# A minibinder against benzoate-CoA ligase

The starting design was a 70-residue minibinder that lay against a bacterial benzoate-CoA ligase by way of a strand, a loop and a helix.

Target sequence: MSIIGIARQFNAAAIFIDTHMEKGRQDRPAIVCGERTVSYGALYENVNRFGNVLRDRDVRMEERVAILLPDIPEFAFTFFGTIKIGAVAVPLNTLLGPEEYEYLLDDSRARLLVVHVSLLEAILEIRDRLKYLRHIVVCGGDGADYPRATE

Starting binder sequence: RSRWTRKSFRIYAPVDDEDRDEALQMLLAFAAVMAARNPGDAEVSYSIFEVDDDDDDLFVLVATWYTRDR

Backbone model:
Amino acid sequence: MSIIGIARQFNAAAIFIDTHMEKGRQDRPAIVCGERTVSYGALYENVNRFGNVLRDRDVRMEERVAILLPDIPEFAFTFFGTIKIGAVAVPLNTLLGPEEYEYLLDDSRARLLVVHVSLLEAILEIRDRLKYLRHIVVCGGDGADYPRATE
Amino acid sequence: RSRWTRKSFRIYAPVDDEDRDEALQMLLAFAAVMAARNPGDAEVSYSIFEVDDDDDDLFVLVATWYTRDR
Repeated sequence: MSIIGIARQFNAAAIFIDTHMEKGRQDRPAIVCGERTVSYGALYENVNRFGNVLRDRDVRMEERVAILLPDIPEFAFTFFGTIKIGAVAVPLNTLLGPEEYEYLLDDSRARLLVVHVSLLEAILEIRDRLKYLRHIVVCGGDGADYPRATE
Repeated sequence: RSRWTRKSFRIYAPVDDEDRDEALQMLLAFAAVMAARNPGDAEVSYSIFEVDDDDDDLFVLVATWYTRDR
């Protein structure tokens, strides 16, 4: 229910970032989280970079990308990056256990999961039982603030 | 006693007459997505408000939560 409504609402919202770039707002703050400040220019670049990560992993239009990230700037990068290439973002509750994640990942048939390193252990516990997931991209592992492909 | 640390995540959307409705709709949609990942409203609160800036008006989405120090 809310996933379908969310997708409809966000088709126009994915253009929002481009609008700020067109209006010359690339240096304006877009996201502030703790000591991190992300300008609209940086948001634009990171959203496109994540879209390229997805395309490099053969994620196609209408395919599902599960996102298991806390409320950090990388959530915005991955969410909007997924939508921008026409894929379907499936944001997951961060407070669940491994068995719930197994169910949600198989039920959604997600092709790729983006997961924060702090939540990775729960995913690794069930990874060998997942039926459809092909790629896991880990965020936060090497001190880098951007999603990174790992397998 | 346990110590709690306040955390926040903010999105700033500068607006003018041309894009006010689009900015507000984007922030509302994004807040709904963030909230759906945190069912149970006691741990994360989401607010959208308007702030005057020197150059132009802003809508701001603020997500606030607390974590337990361990």

The binder's first strand paired with the target's strand through backbone hydrogen bonds to A30 and V32, and binder F9 rested among target I31, C33, D71, I72 and P73. In the following loop, binder D16, E18 and D19 formed salt bridges with target K23 or R25. The binder's helix laid F30 and V33 on a hydrophobic patch around target F75 and F79, while its R37 paired with target D71.

All structures were computed, and each change in binding reflects a model's assessment of the predicted interface, not a measurement. Every candidate carried binder mutations made on the baseline, the best design up to that point.

## E18Q and R37M

E to Q at position 18 with R to M at position 37 greatly worsened predicted binding. The model could not place this candidate reliably. Binder E18 had paired with target K23, while R37 had bridged to target D71, hydrogen bonded to the L69 backbone and leaned on F75, P91 and L92. Methionine cannot supply those polar links, a plausible but unisolated cause.

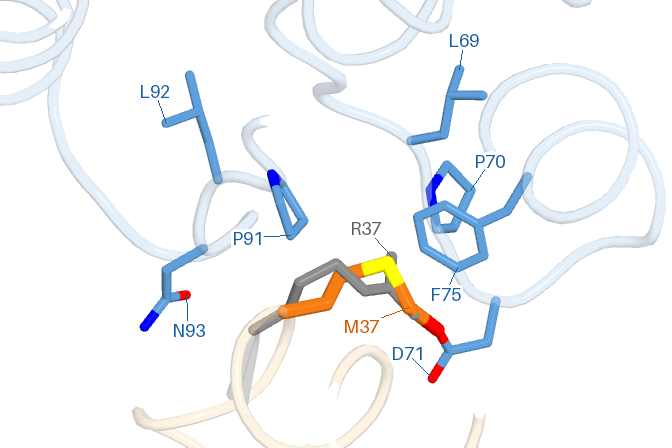
R to M at position 37 is shown near target L69, D71 and F75, with the old side chain gray, the new one orange and target residues blue. Dashes in these pictures mark polar contacts in a single prediction; a bond that most other predictions lack is treated as absent in the text.

## R10M and E22Y

The predicted affinity conferred by R to M at position 10 and E to Y at position 22 roughly equaled the baseline's. Position 10 kept its bond to target V32, which runs through the backbone and needs no particular side chain. On the helix, E22 had only grazed target F16, and tyrosine found no lasting partner.

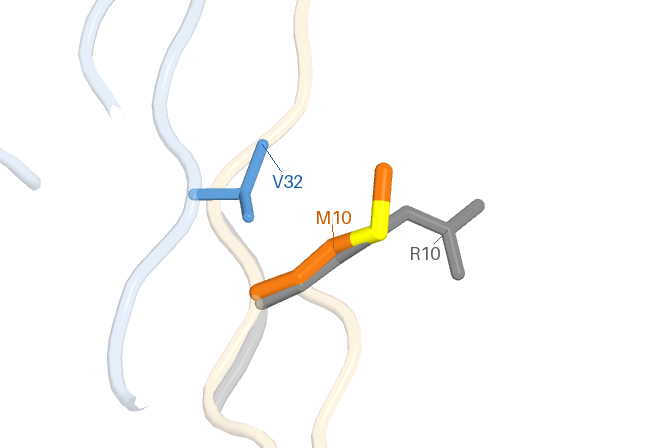
R to M at position 10 is shown beside target V32.

## D19E, A29R and E43D

With D to E at position 19, A to R at position 29 and E to D at position 43, modelled affinity was retained. The longer acid at 19 preserved the salt bridges to target K23 and R25. Arginine gave up A29's contact with target F10 at no evident cost, and loop position 43 stayed off the interface.

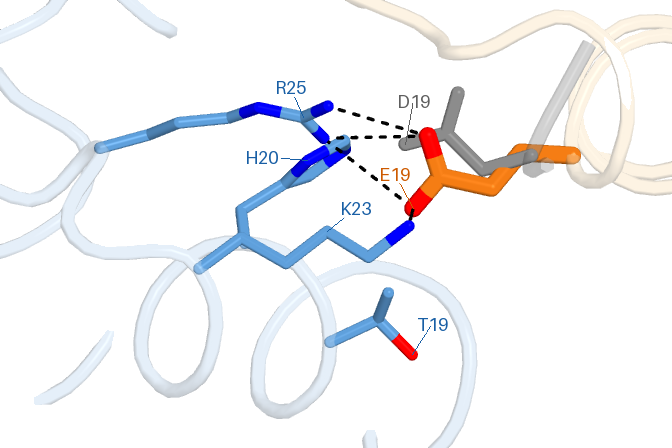
D to E at position 19 is shown near target K23 and R25.

## E18R, F30Q and L58I

After E to R at position 18, F to Q at position 30 and L to I at position 58, the binder was predicted to bind far more loosely. No dependable placement emerged. Binder F30 had nestled among target F10, F75, A76, F79 and F80, a greasy site ill suited to glutamine. The charge reversal near target K23 may also have hurt, whereas L58 had been peripheral.

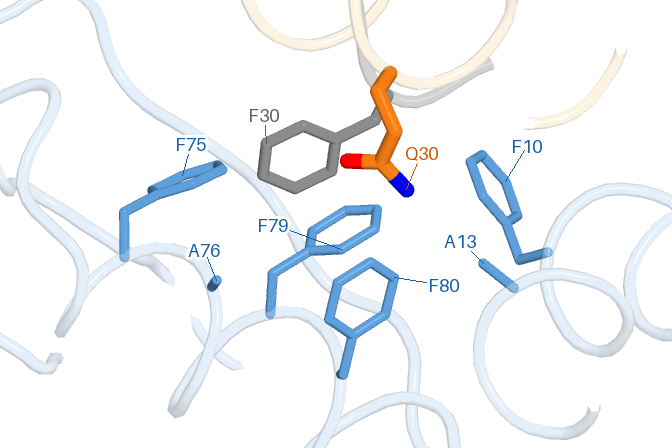
F to Q at position 30 is shown among target F10, F75, F79 and F80.

## F9I, E18K and P39L

F to I at position 9, E to K at position 18 and P to L at position 39 left predicted binding about level. Isoleucine reached the same target residues as phenylalanine, and L39 met target N93 through a backbone hydrogen bond. Lysine lost the salt bridge to target K23, suggesting that E18 was dispensable and pointing toward positions 37 and 30 in the earlier declines.

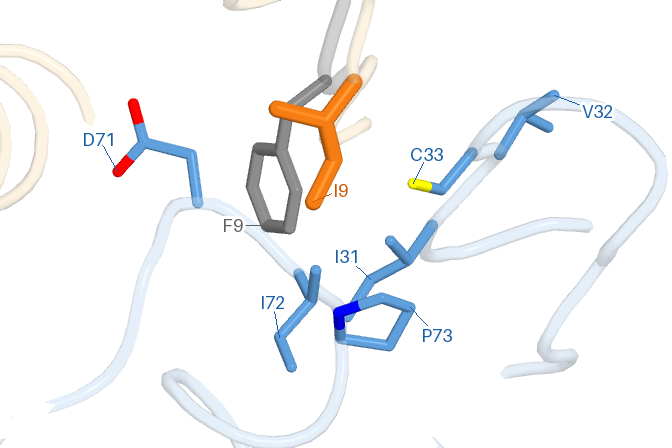
F to I at position 9 is shown near target I31, C33, I72 and P73.

## F9L, R10K and R37Q

The computed affinity from F to L at position 9, R to K at position 10 and R to Q at position 37 trailed the baseline's. Glutamine still reached the target's L69 backbone and F75, but lost the D71 salt bridge and the contacts with P91 and L92. L9 drew away from target D71, I72 and P73, and binder Y46 lost its hydrogen bond to D71. K10 kept the strand pairing, so the damage probably centered on the target's D71 loop.

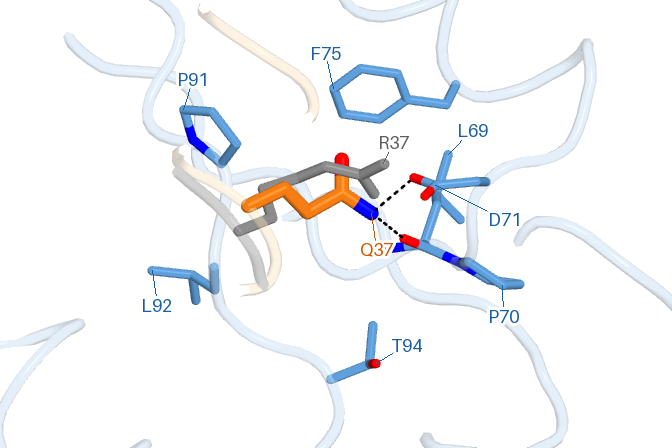
R to Q at position 37 is shown near target L69, D71, F75 and P91.

## F9H, A13T and E18R

With F to H at position 9, A to T at position 13 and E to R at position 18, predicted affinity was sharply diminished. The more polar histidine held only target I31 and C33, and T13 remained marginal. R18 brought a positive charge close to target K23, and binder D16 and D19 lost their bridges to target R25. Poorer packing and repulsion may both have contributed.

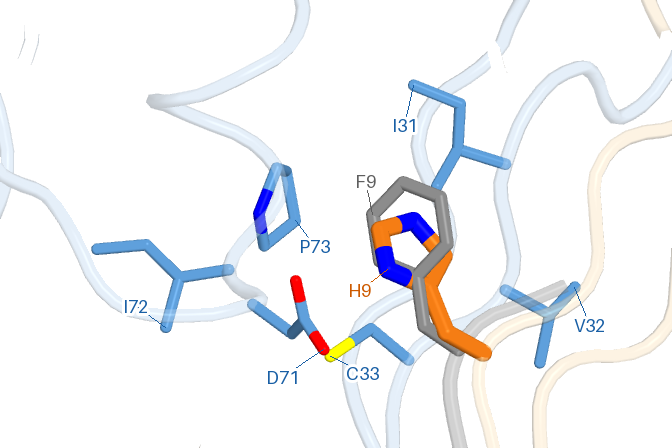
F to H at position 9 is shown near target I31, C33, D71 and P73.

## S8P, A23Y and E43D

After S to P at position 8, A to Y at position 23 and E to D at position 43, the binder was expected to bind much as before. Tyrosine kept alanine's contact with target F16 and added packing and a hydrogen bond with H20. Binder P14 and D19 lost polar links to target R25, perhaps offsetting that gain. Positions 8 and 43 contributed little in either form.

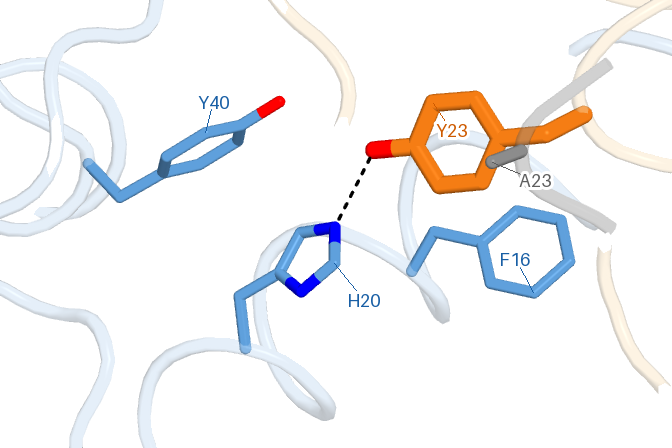
A to Y at position 23 is shown near target F16, H20 and Y40.

## P14I and M26A

P to I at position 14 with M to A at position 26 improved predicted binding, and this candidate became the baseline. Isoleucine kept proline's contacts with target H20 and R25 and reached R28 in place of Y40. The strand pairing also lengthened, with binder S8 bonding to the target's G34 backbone. Alanine surrendered methionine's contacts with target A13 and F16, and several loop salt bridges lapsed. Removing proline or trimming the helix may have let the strand settle better, but neither was tried alone.

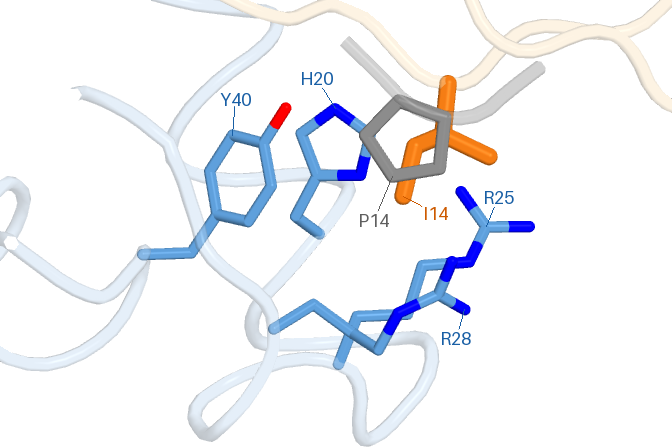
P to I at position 14 is shown among target H20, R25, R28 and Y40.

## R10E, Y12R and A23Q

The predicted affinity conferred by R to E at position 10, Y to R at position 12 and A to Q at position 23 exceeded the baseline's, and all three were carried forward. E10 added packing against target V32, while R12 shifted from V32 toward P29, and both kept their backbone bonds. Glutamine, where alanine had fallen out of contact, hydrogen bonded to target H20 and the I15 backbone. Binder D16 regained its bridges to target K23 and R25, though the pairing with G34 disappeared. The new polar links plausibly helped, but no single mutation could be credited.

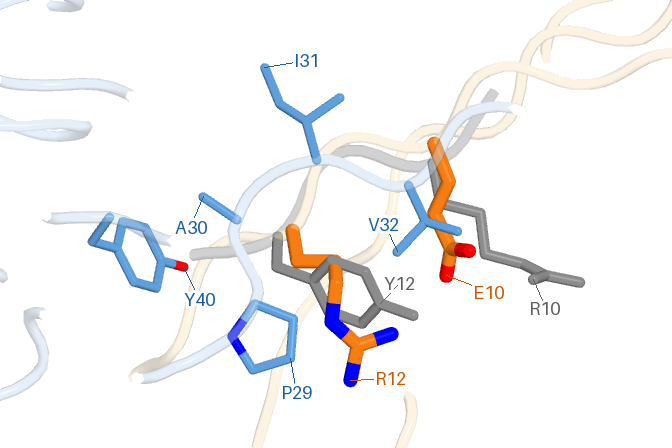
Y to R at position 12 and R to E at position 10 are shown along target P29, A30, V32 and Y40.

## S8T and I11L

With S to T at position 8 and I to L at position 11, computed affinity was essentially unchanged. Leucine kept isoleucine's contact with target I31 and also reached F16, while position 8 still only skimmed the target's strand. Binder Q23 lost its bond to the target's I15 backbone.

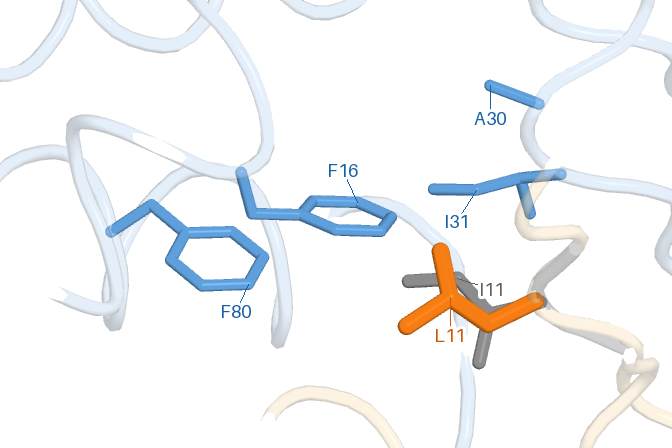
I to L at position 11 is shown near target F16, I31 and F80.

## E22D and A36Q

After E to D at position 22 and A to Q at position 36, the binder was predicted to bind about as tightly as the baseline. The shorter acid lost a glancing contact with target I15, and glutamine gained one with target M1. Both helix positions appeared too peripheral to matter much.

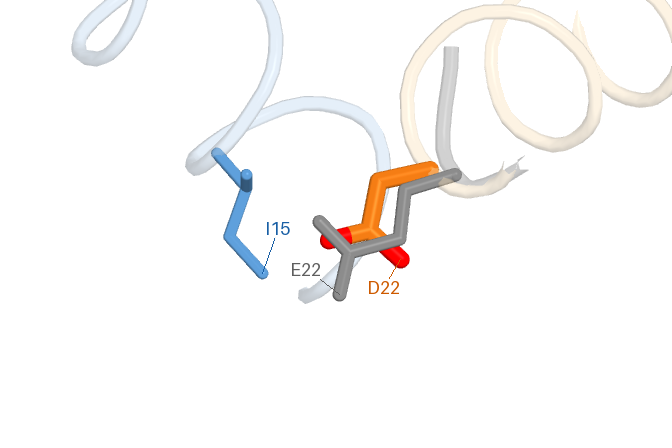
E to D at position 22 is shown beside target I15.

## F9L and Q25R

F to L at position 9 with Q to R at position 25 held predicted binding steady. Leucine lost target I31 but this time retained D71, I72 and P73, which suggested that it had not by itself caused the earlier decline alongside Q37. On the helix, arginine gave up only a faint contact with target R8.

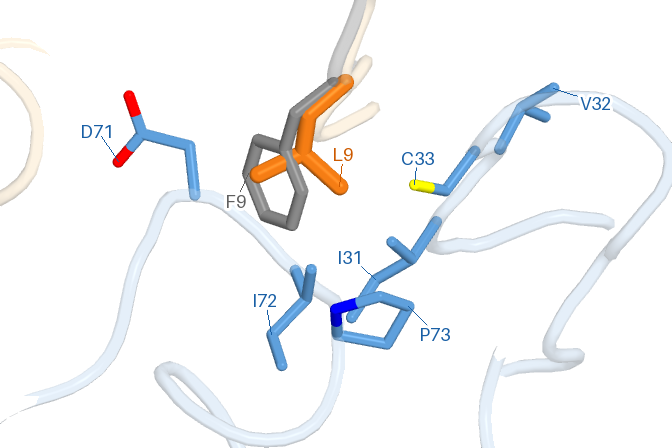
F to L at position 9 is shown near target I31, D71, I72 and P73.

## E10W and E22V

The modelled affinity from E to W at position 10 and E to V at position 22 fell below the baseline's. Tryptophan kept the backbone bond and packing with target V32, and valine brushed target I15 as glutamate had. The contacts did not explain the drop.

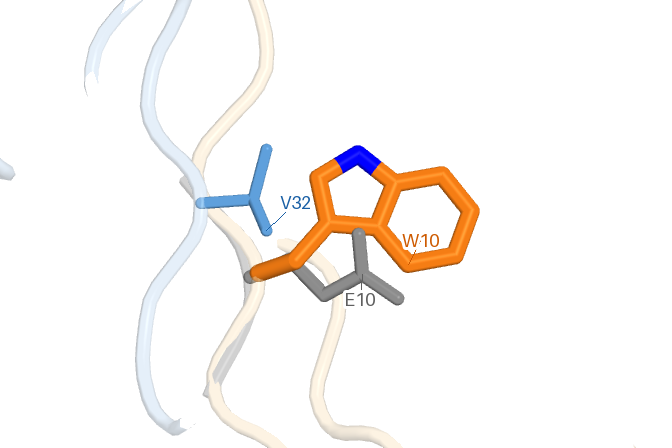
E to W at position 10 is shown beside target V32.

## F9H and L27R

With F to H at position 9 and L to R at position 27, predicted affinity was greatly reduced, and the model found no trustworthy binding mode. Binder L27 had rested against target F16, so arginine would put a charge on a hydrophobic surface. Histidine again replaced the nonpolar ring beside target I31 and I72. Either mutation could have been responsible.

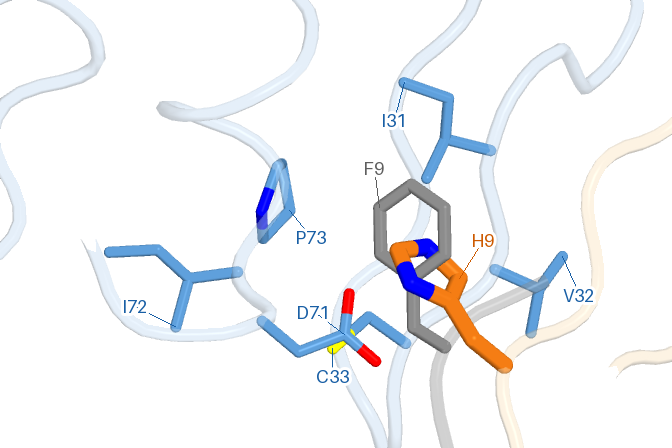
F to H at position 9 is shown among target I31, C33, I72 and P73.

## F9L, A36Q and A63V

After F to L at position 9, A to Q at position 36 and A to V at position 63, the binder was expected to bind like the baseline. Leucine again kept all of phenylalanine's partners except target I31, and Q36 merely grazed target P91. Valine, on the third strand, pressed against target D71 while binder Y46 stopped doing so, apparently an even trade.

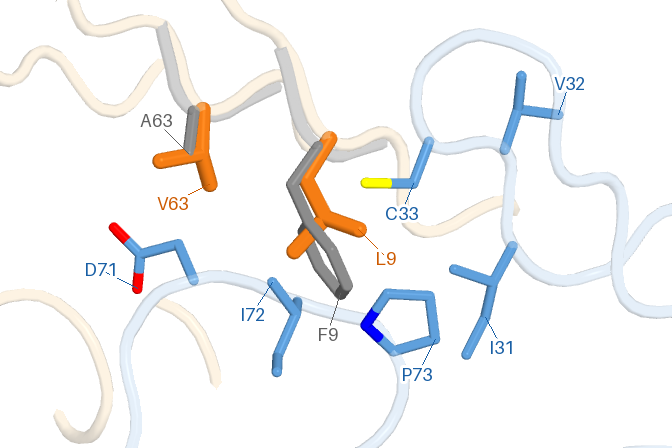
F to L at position 9 and A to V at position 63 are shown near target C33, D71 and I72.

## I11N, Q25Y and M34R

I to N at position 11, Q to Y at position 25 and M to R at position 34 made predicted binding far worse. Asparagine all but lost isoleucine's contact with target I31, and Y25 found no partner. R34 kept methionine's contact with target F75 and formed a salt bridge to D71, but binder V33 slipped off F75 and P39 off target N93. The new bridge apparently could not repay the lost packing.

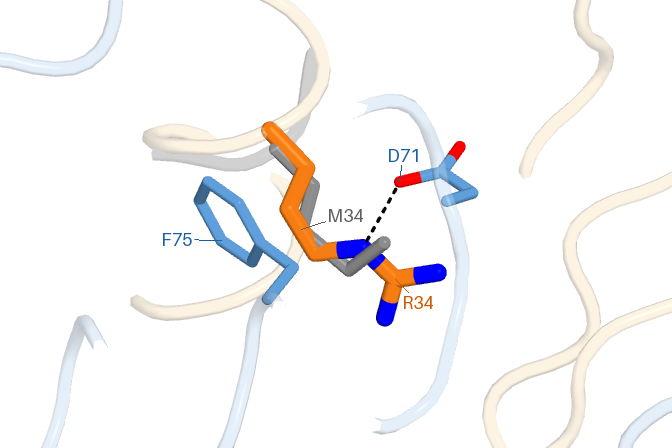
M to R at position 34 is shown beside target D71 and F75.

## The resulting design and what the target favors

The best design was the candidate with E10, R12 and Q23, which inherited I14 and A26. Its predicted binding was far better than the starting design's, and its interface was modelled with confidence.

Final binder sequence: RSRWTRKSFEIRAIVDDEDRDEQLQALLAFAAVMAARNPGDAEVSYSIFEVDDDDDDLFVLVATWYTRDR

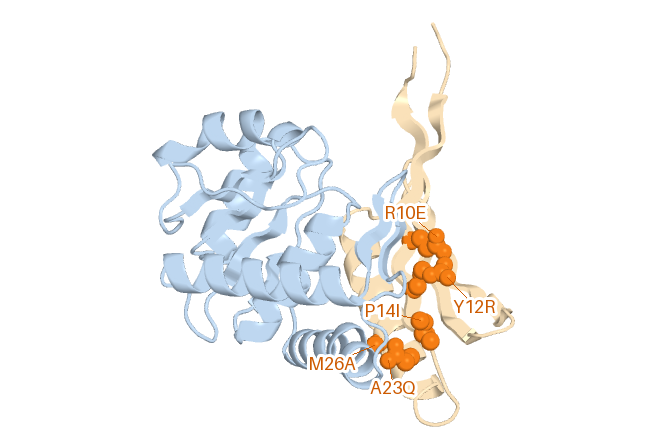
The whole final complex is shown with the target pale blue, the binder pale orange and side chains that differ from the start as orange spheres.

The predictions favored a binder strand paired with target A30 and V32 through the backbone at positions 12 and 10, with hydrophobic side chains at 9 and 11 against the I31 region. Phenylalanine, isoleucine or leucine could serve at 9, and isoleucine or leucine at 11. On the helix, they favored nonpolar L27, F30, V33 and M34 over the target's F16, F75 and F79 surface, with arginine at 37 to engage target D71 and the L69 backbone.

Around this core, the best design used acids at 16 and 19 against target K23 and R25, isoleucine at 14, a small residue at 26 and a hydrogen-bonding glutamine at 23 facing target H20. Binder positions 8, 25, 36 and 43 appeared permissive.

The predictions argued against polar or charged replacements at 9, 11, 27, 30 and 34, losing arginine at 37, arginine at 18, and the combination of W10 and V22. Each of these came with other mutations, so the individual warnings remained inferences.